Designing a nanobody against ammonia monooxygenase

How does a binder grip a surface where lysines, arginines and histidines sit among acidic and greasy side chains? Every polar group it covers gives up water and needs a partner in return. That is the problem posed by this site on an ammonia monooxygenase from Alphaproteobacteria.

The target, possibly one domain of the protein: MAKAKIIDGHVFIHCPGCKRRHALNIDPANGRPAWGFNGNLDRPTFEPSLLERSGHYVSGQPQPPDCWLCNRAAAEDKKNYVCGVCHSFIRDGNIEFLGDSTHELAGKKVPLPDLESAD

The starting nanobody: QVQLQESGGGLVQAGGSLRLSCAVSGIIFRYANFYWYRQAPGKQRELVAIITDYGGTDYADSAKGRFTISRDNTKNTVYLQMDNLKPEDTAVYYCNAEYLGRDYWGQGTQVTVSS

Predicted starting complex, target first:
Amino acid sequence: MAKAKIIDGHVFIHCPGCKRRHALNIDPANGRPAWGFNGNLDRPTFEPSLLERSGHYVSGQPQPPDCWLCNRAAAEDKKNYVCGVCHSFIRDGNIEFLGDSTHELAGKKVPLPDLESAD
Amino acid sequence: QVQLQESGGGLVQAGGSLRLSCAVSGIIFRYANFYWYRQAPGKQRELVAIITDYGGTDYADSAKGRFTISRDNTKNTVYLQMDNLKPEDTAVYYCNAEYLGRDYWGQGTQVTVSS
Repeated sequence: MAKAKIIDGHVFIHCPGCKRRHALNIDPANGRPAWGFNGNLDRPTFEPSLLERSGHYVSGQPQPPDCWLCNRAAAEDKKNYVCGVCHSFIRDGNIEFLGDSTHELAGKKVPLPDLESAD
Repeated sequence: QVQLQESGGGLVQAGGSLRLSCAVSGIIFRYANFYWYRQAPGKQRELVAIITDYGGTDYADSAKGRFTISRDNTKNTVYLQMDNLKPEDTAVYYCNAEYLGRDYWGQGTQVTVSS
């Protein structure tokens, strides 16, 4: 079963830490930085690391040093959600999470899950 | 062309309910994450609710327990069920799609809650 799928110049993987898919651009013609990808959907390797922010970030816009929404939201509103960080290396079909990740797999290395074939 | 079309806004009395819809086209819906934001006059836009591509959800404190985000992958539609509405919920509500590293926005739908 494949661990990655290519759609429109992006490689999708299922992240067991975030429990969602990440999309990695592999087409430099998209006008955005591209990951190096070994072309292997069963044992994907990407270079460099993947850093994804979740919750408060608007994808595709410049990221401030701090989460801009957290800086502007009332303190009571912030306690119901957390600015998430998912930081990892993906090598040979495994995902190794760095310690700055905000989910329970921070600092651990696990196999990438197989993707569902019905997409 | 990616399109997000919000609907379901309107005028409602405090304590009432509304269901917002966001119909989405031009992307592969199952691979997108969706967000509801709102912006009241003279205030900054604020995040209300999140739903991920596999159905995980989260909510702002002001919405928790009263609002429910959901998605129907067969209808390419995102919903925000808003119950026990208060006048402070009055705002323009925006649907946002995150897809392939890009953000797409709807035009917004007005929700007005009268006392």

All structures here are computed, and each effect comes from comparing modelled interfaces, with nothing measured. Numbering is sequential along each chain and follows no antibody scheme. Each mutant carries one substitution in the binder and is made from, and compared with, the best design so far.

The starting nanobody cannot be placed reliably on the target, so its Tyr54, in CDR2, has no defined partners. What does Y54L do?

Result: A predicted gain, and Y54L is carried forward. The binder now settles with Leu54 against target Lys19, Arg20 and Arg21. Leucine probably fits the hydrocarbon stems of these basic residues better than a bulky ring does.

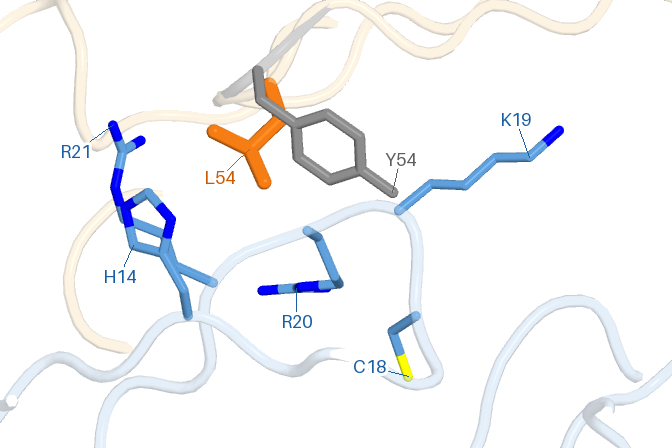
Y54L near target Lys19, Arg20 and Arg21, with the old side chain gray, the new one orange and target residues blue. These views use one predicted model apiece and draw its polar contacts as dashes; the text counts only contacts that most of the models share.

In CDR3, Leu100 rests on target Asp8, His10 and Phe12, with a backbone hydrogen bond to Arg32. How does L100A fare?

Result: It is predicted to boost binding and is kept. Ala100 touches target His10 and makes a backbone hydrogen bond to it. The binder shifts, bringing its Asp103 and Trp105 onto target Ser59 and Val58, while its Arg30 loses a backbone bond to target Arg21 and its Leu54 leaves that arginine. A small side chain may let the loop approach the target strand.

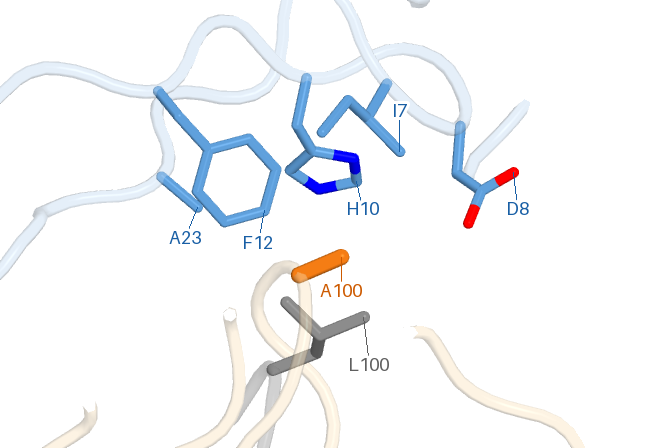
L100A beside target Asp8, His10 and Phe12.

Arg30, in CDR1, forms a salt bridge with target Glu116 but lies near the like charges of target Lys5 and Arg21. What comes of R30Y?

Result: Essentially no predicted change, so Arg30 stays. Tyr30 hydrogen bonds to target Arg21 and touches Ser117, while a shift parts binder Trp105 from target Val58. Relief from repulsion may offset the lost salt bridge.

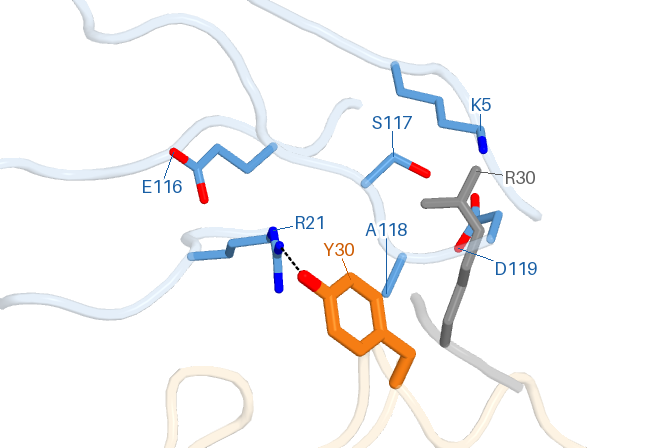
R30Y among target Lys5, Arg21, Glu116 and Ser117.

Tyr99, in CDR3, hydrogen bonds to target Asp8. What happens with Y99V?

Result: The predicted effect is negative. Val99 only grazes target Phe12. In the shifted complex, binder Ala100 bonds to target Arg32 instead of His10, and binder Trp105 leaves target Val58. Losing the link to Asp8 is a likely cause.

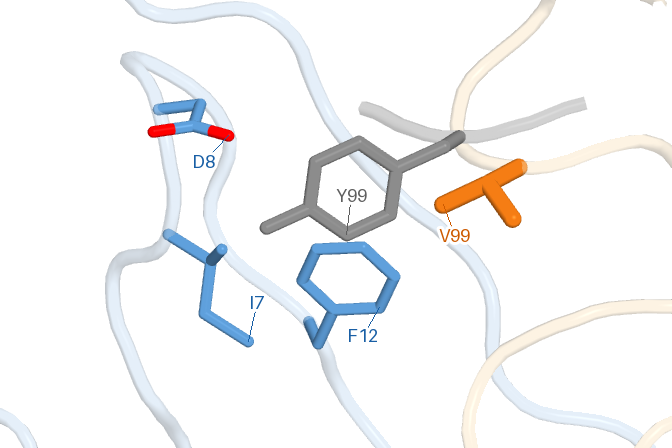
Y99V with target Ile7, Asp8 and Phe12.

Binder Ala100 touches target His10 and holds it through a backbone hydrogen bond. What about A100P?

Result: A large predicted loss. Pro100 meets target His10, Phe12 and Ala23, and the repositioned binder adds contacts with target Lys19 and Arg21, but the bond to His10 is gone. Proline restricts the backbone and has no amide hydrogen, either of which could explain this.

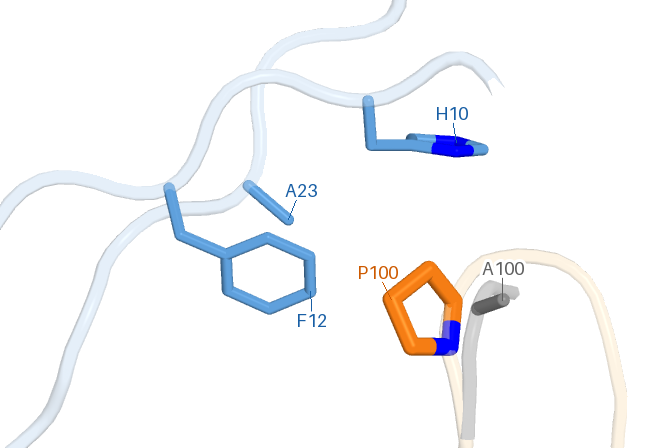
A100P by target His10, Phe12 and Ala23, with the old binder laid onto the new pose.

Binder Leu54 now lies against target His14 and Arg20. How does L54D compare?

Result: It is expected to hurt badly, and no dependable binding position emerges. Despite the positive charges nearby, this spot seems to prefer nonpolar packing to a carboxylate, which is costly to strip of water.

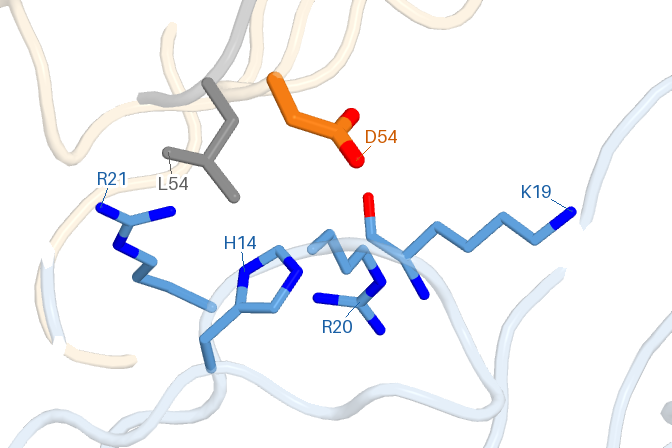
L54D near target His14, Lys19, Arg20 and Arg21.

What if that same leucine, on target His14 and Arg20, becomes its isomer through L54I?

Result: This is predicted to diminish binding. Ile54 keeps target Arg20 and adds Lys19 and Ala118, but loses His14. Branching closer to the backbone apparently gives a poorer fit, even with similar greasiness.

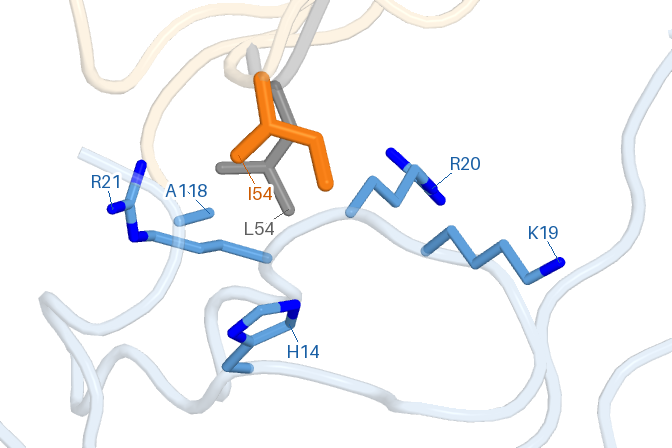
L54I among target His14, Lys19, Arg20 and Ala118.

Back in CDR3, where Ala100 sits on and bonds to target His10, what does A100Y do?

Result: The predicted effect is strongly negative. The binder has no clear placement, which fits the idea that this position has little room for bulk.

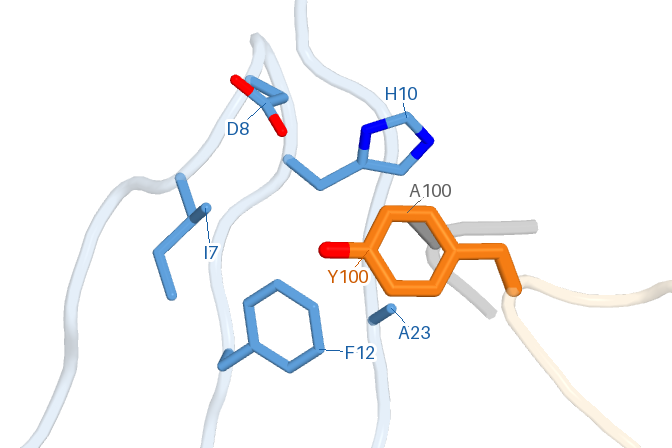
A100Y beside target Asp8, His10 and Phe12.

Glu98, in CDR3, makes a salt bridge with target Arg20 while lying close to the negative target Glu52. What follows from E98V?

Result: The prediction is about level, and Glu98 remains. Val98 has no consistent target partner. Removing an attraction and a repulsion together may leave little net difference.

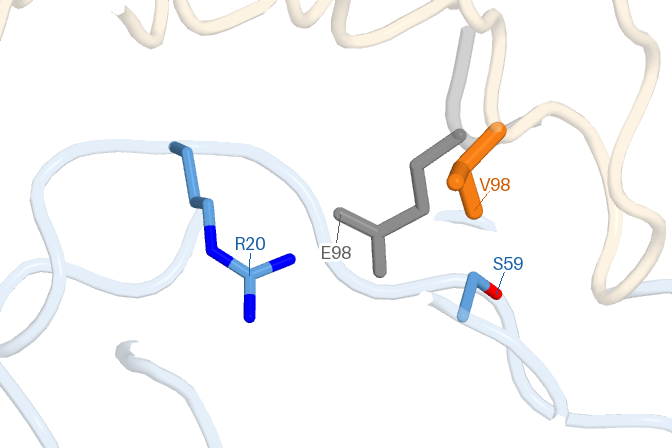
E98V with target Arg20 and Ser59.

Tyr31, in CDR1, nestles against target Ile7, Phe12 and Arg21 and hydrogen bonds to Glu116. How does Y31W fare?

Result: It is expected to hurt. Trp31 keeps that packing and reaches target Lys5 and Leu115, but drops the Glu116 bond. The binder moves, easing its Arg30 away from target Lys5 but separating its Tyr99 and Asp103 from target Asp8 and Ser59. The lost hydrogen bonds probably outweigh the wider packing.

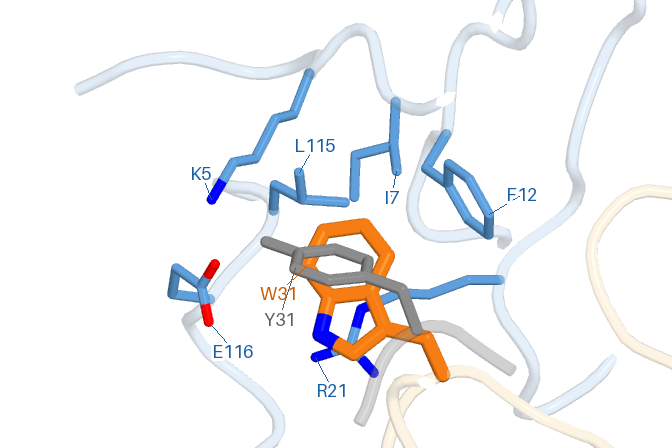
Y31W among target Ile7, Phe12, Arg21 and Glu116.

Asp53, in CDR2, lies against target Arg21, pairing with its charge and hydrogen bonding to its backbone. What is the effect of D53E?

Result: A steep predicted loss, with no well-defined complex. Since the charge is unchanged, the extra methylene may keep the carboxylate from meeting the arginine's backbone and side chain together.

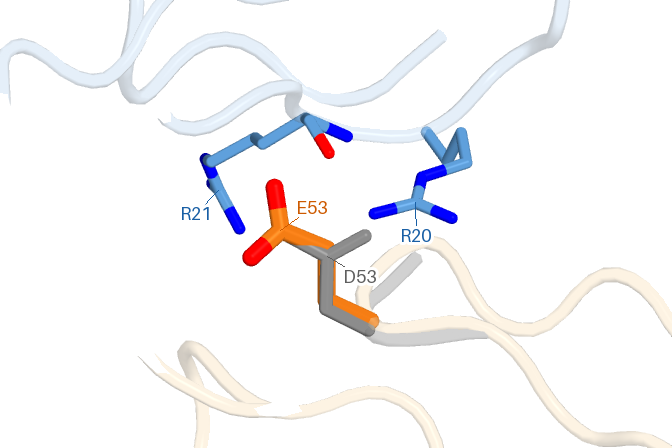
D53E by target Arg20 and Arg21, with the mutant laid onto the earlier design's pose.

Next door in CDR2, Thr52 touches target Arg20. What does T52N bring?

Result: It is expected to help, and it joins Y54L and L100A in the best design so far. Asn52 still touches target Arg20 and adds a hydrogen bond to the backbone of Lys19. That bond plausibly accounts for the gain, although binder Trp105 slips off target Val58.

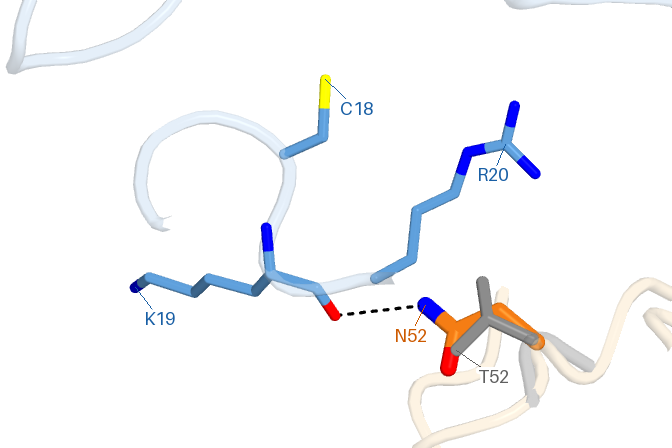
T52N beside target Cys18, Lys19 and Arg20.

With Asn52 in place, binder Asp53 touches target Arg20 as well as bonding to Arg21. How does D53E fare in this setting?

Result: Again it is predicted to diminish binding sharply, and the binder's position becomes uncertain. Side-chain length seems to matter with either neighbor.

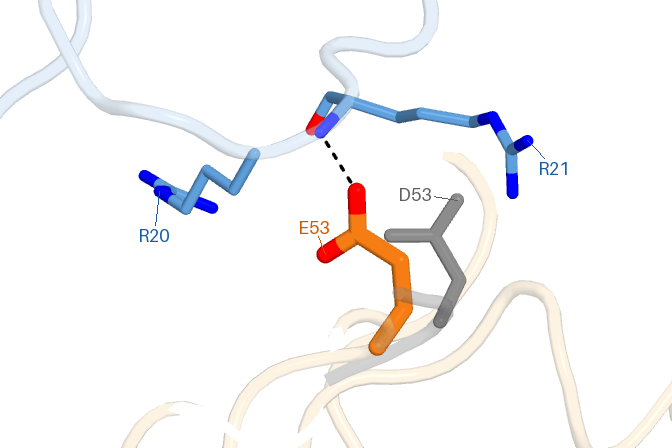
D53E with target Arg20 and Arg21.

Binder Tyr99 still hydrogen bonds to target Asp8. What happens with Y99W?

Result: A predicted loss. Trp99 leans on target Ile7 and Phe12 without bonding to Asp8. Nonpolar contact appears to be an inadequate replacement for that polar link.

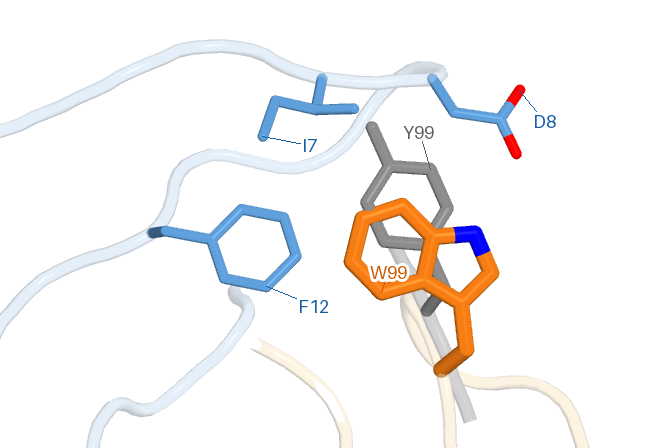
Y99W near target Ile7, Asp8 and Phe12.

What about D53Y, at the binder aspartate that touches target Arg20 and bonds to both the backbone and side chain of Arg21?

Result: This is expected to hurt greatly, and no convincing arrangement is found. Tyrosine lacks the charge and, like glutamate, is probably too long for the spot.

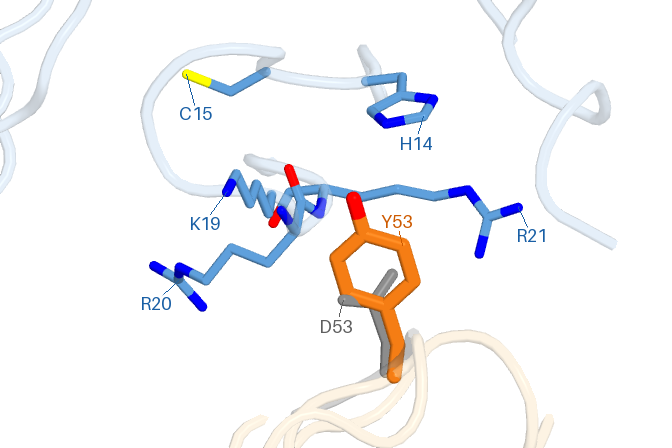
D53Y by target His14, Arg20 and Arg21, with the mutant laid onto the earlier design's pose.

Asn96, at the base of CDR3, has no lasting contact with the target. What does N96G do?

Result: The predicted effect is neutral, and Asn96 is retained. Gly96 finds no regular partner either, which may be why. A shift gives binder Ala100 a backbone bond to target Arg32 and moves binder Arg30 away from target Lys5, without net benefit.

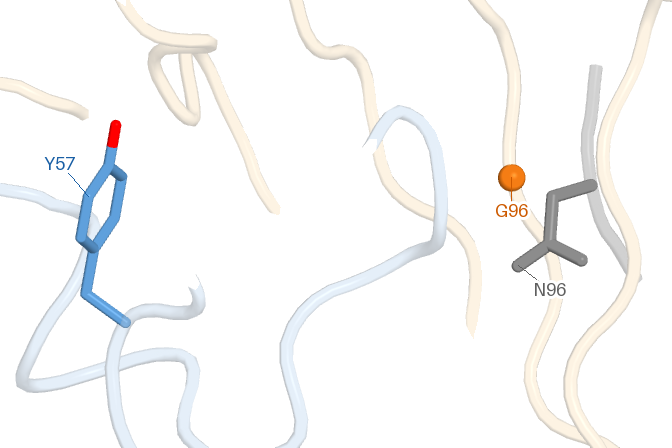
N96G with target Tyr57.

How does Y99H compare with the binder tyrosine and its hydrogen bond to target Asp8?

Result: A severe predicted loss, leaving the binder without a trustworthy placement. Histidine can form hydrogen bonds but may be too short to reach Asp8. The contacts do not explain why it fares worse than valine.

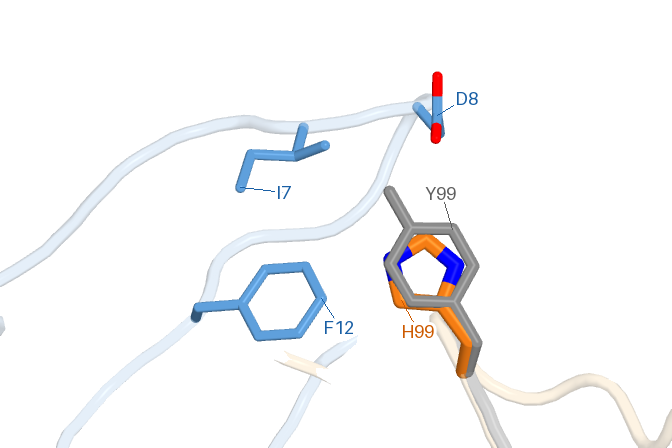
Y99H by target Ile7, Asp8 and Phe12, with the mutant laid onto the earlier design's pose.

Gly101, in CDR3, makes a backbone hydrogen bond to target Arg32. What comes of G101F?

Result: The predicted effect is negative. Phe101 presses on target Ala23, Arg32 and Ser59, but the hydrogen bond disappears. Glycine's flexibility may be what allows that bond.

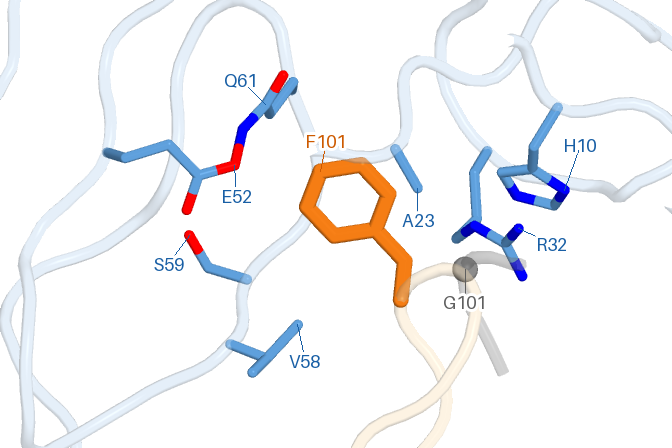
G101F among target Ala23, Arg32 and Ser59.

Arg102, also in CDR3, hydrogen bonds to target Asn30. What is the effect of R102N?

Result: Predicted binding is about the same, so the substitution is not adopted. Asn102 just brushes target Arg32, while binder Leu47 gains contact with target Tyr81. The Asn30 bond may be worth little, or the new contact may compensate.

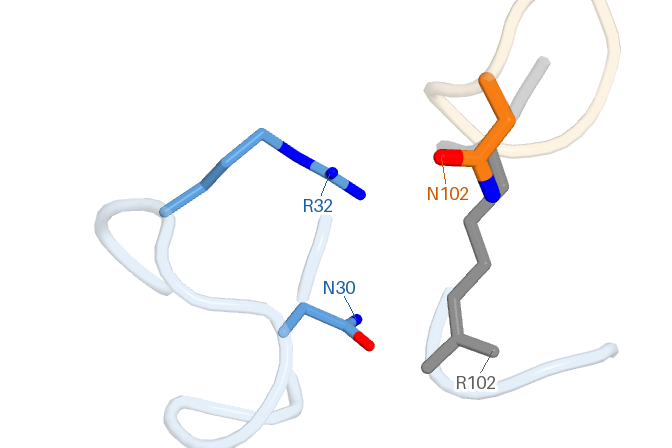
R102N beside target Asn30 and Arg32.

The best design overall combines T52N, Y54L and L100A. It shows a large predicted gain over the start, and its interface is modelled with moderate confidence.

Its sequence: QVQLQESGGGLVQAGGSLRLSCAVSGIIFRYANFYWYRQAPGKQRELVAIINDLGGTDYADSAKGRFTISRDNTKNTVYLQMDNLKPEDTAVYYCNAEYAGRDYWGQGTQVTVSS

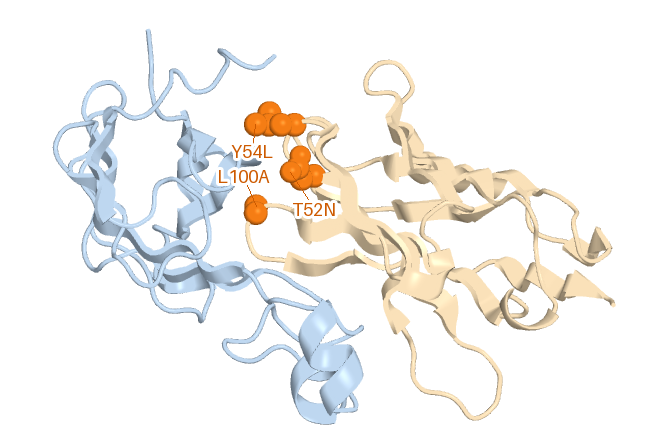
The final complex, with the target pale blue, the binder pale orange and side chains that differ from the start as orange spheres.

What, then, does this target want from a binder? In CDR2, the predictions favor a close match to the target strand from Lys19 to Arg21: asparagine at 52 to bond with its backbone, a short acidic aspartate at 53 for Arg21, and nonpolar leucine at 54 against target His14 and Arg20. In CDR1, they favor Tyr31, which covers target Ile7 and Phe12 while bonding to Glu116. In CDR3, they favor Tyr99 reaching target Asp8, followed by the small Ala100 and Gly101, with backbone bonds to target His10 and Arg32.

Binder positions 30, 96, 98 and 102 each tolerate the one alternative tried. The predictions argue against lengthening residue 53, putting aspartate, isoleucine or tyrosine at 54, replacing the tyrosines at 31 and 99, placing proline at 100, or adding bulk at 100 or 101. On this surface, extra packing bought at the cost of a hydrogen bond is repeatedly predicted to be a poor trade.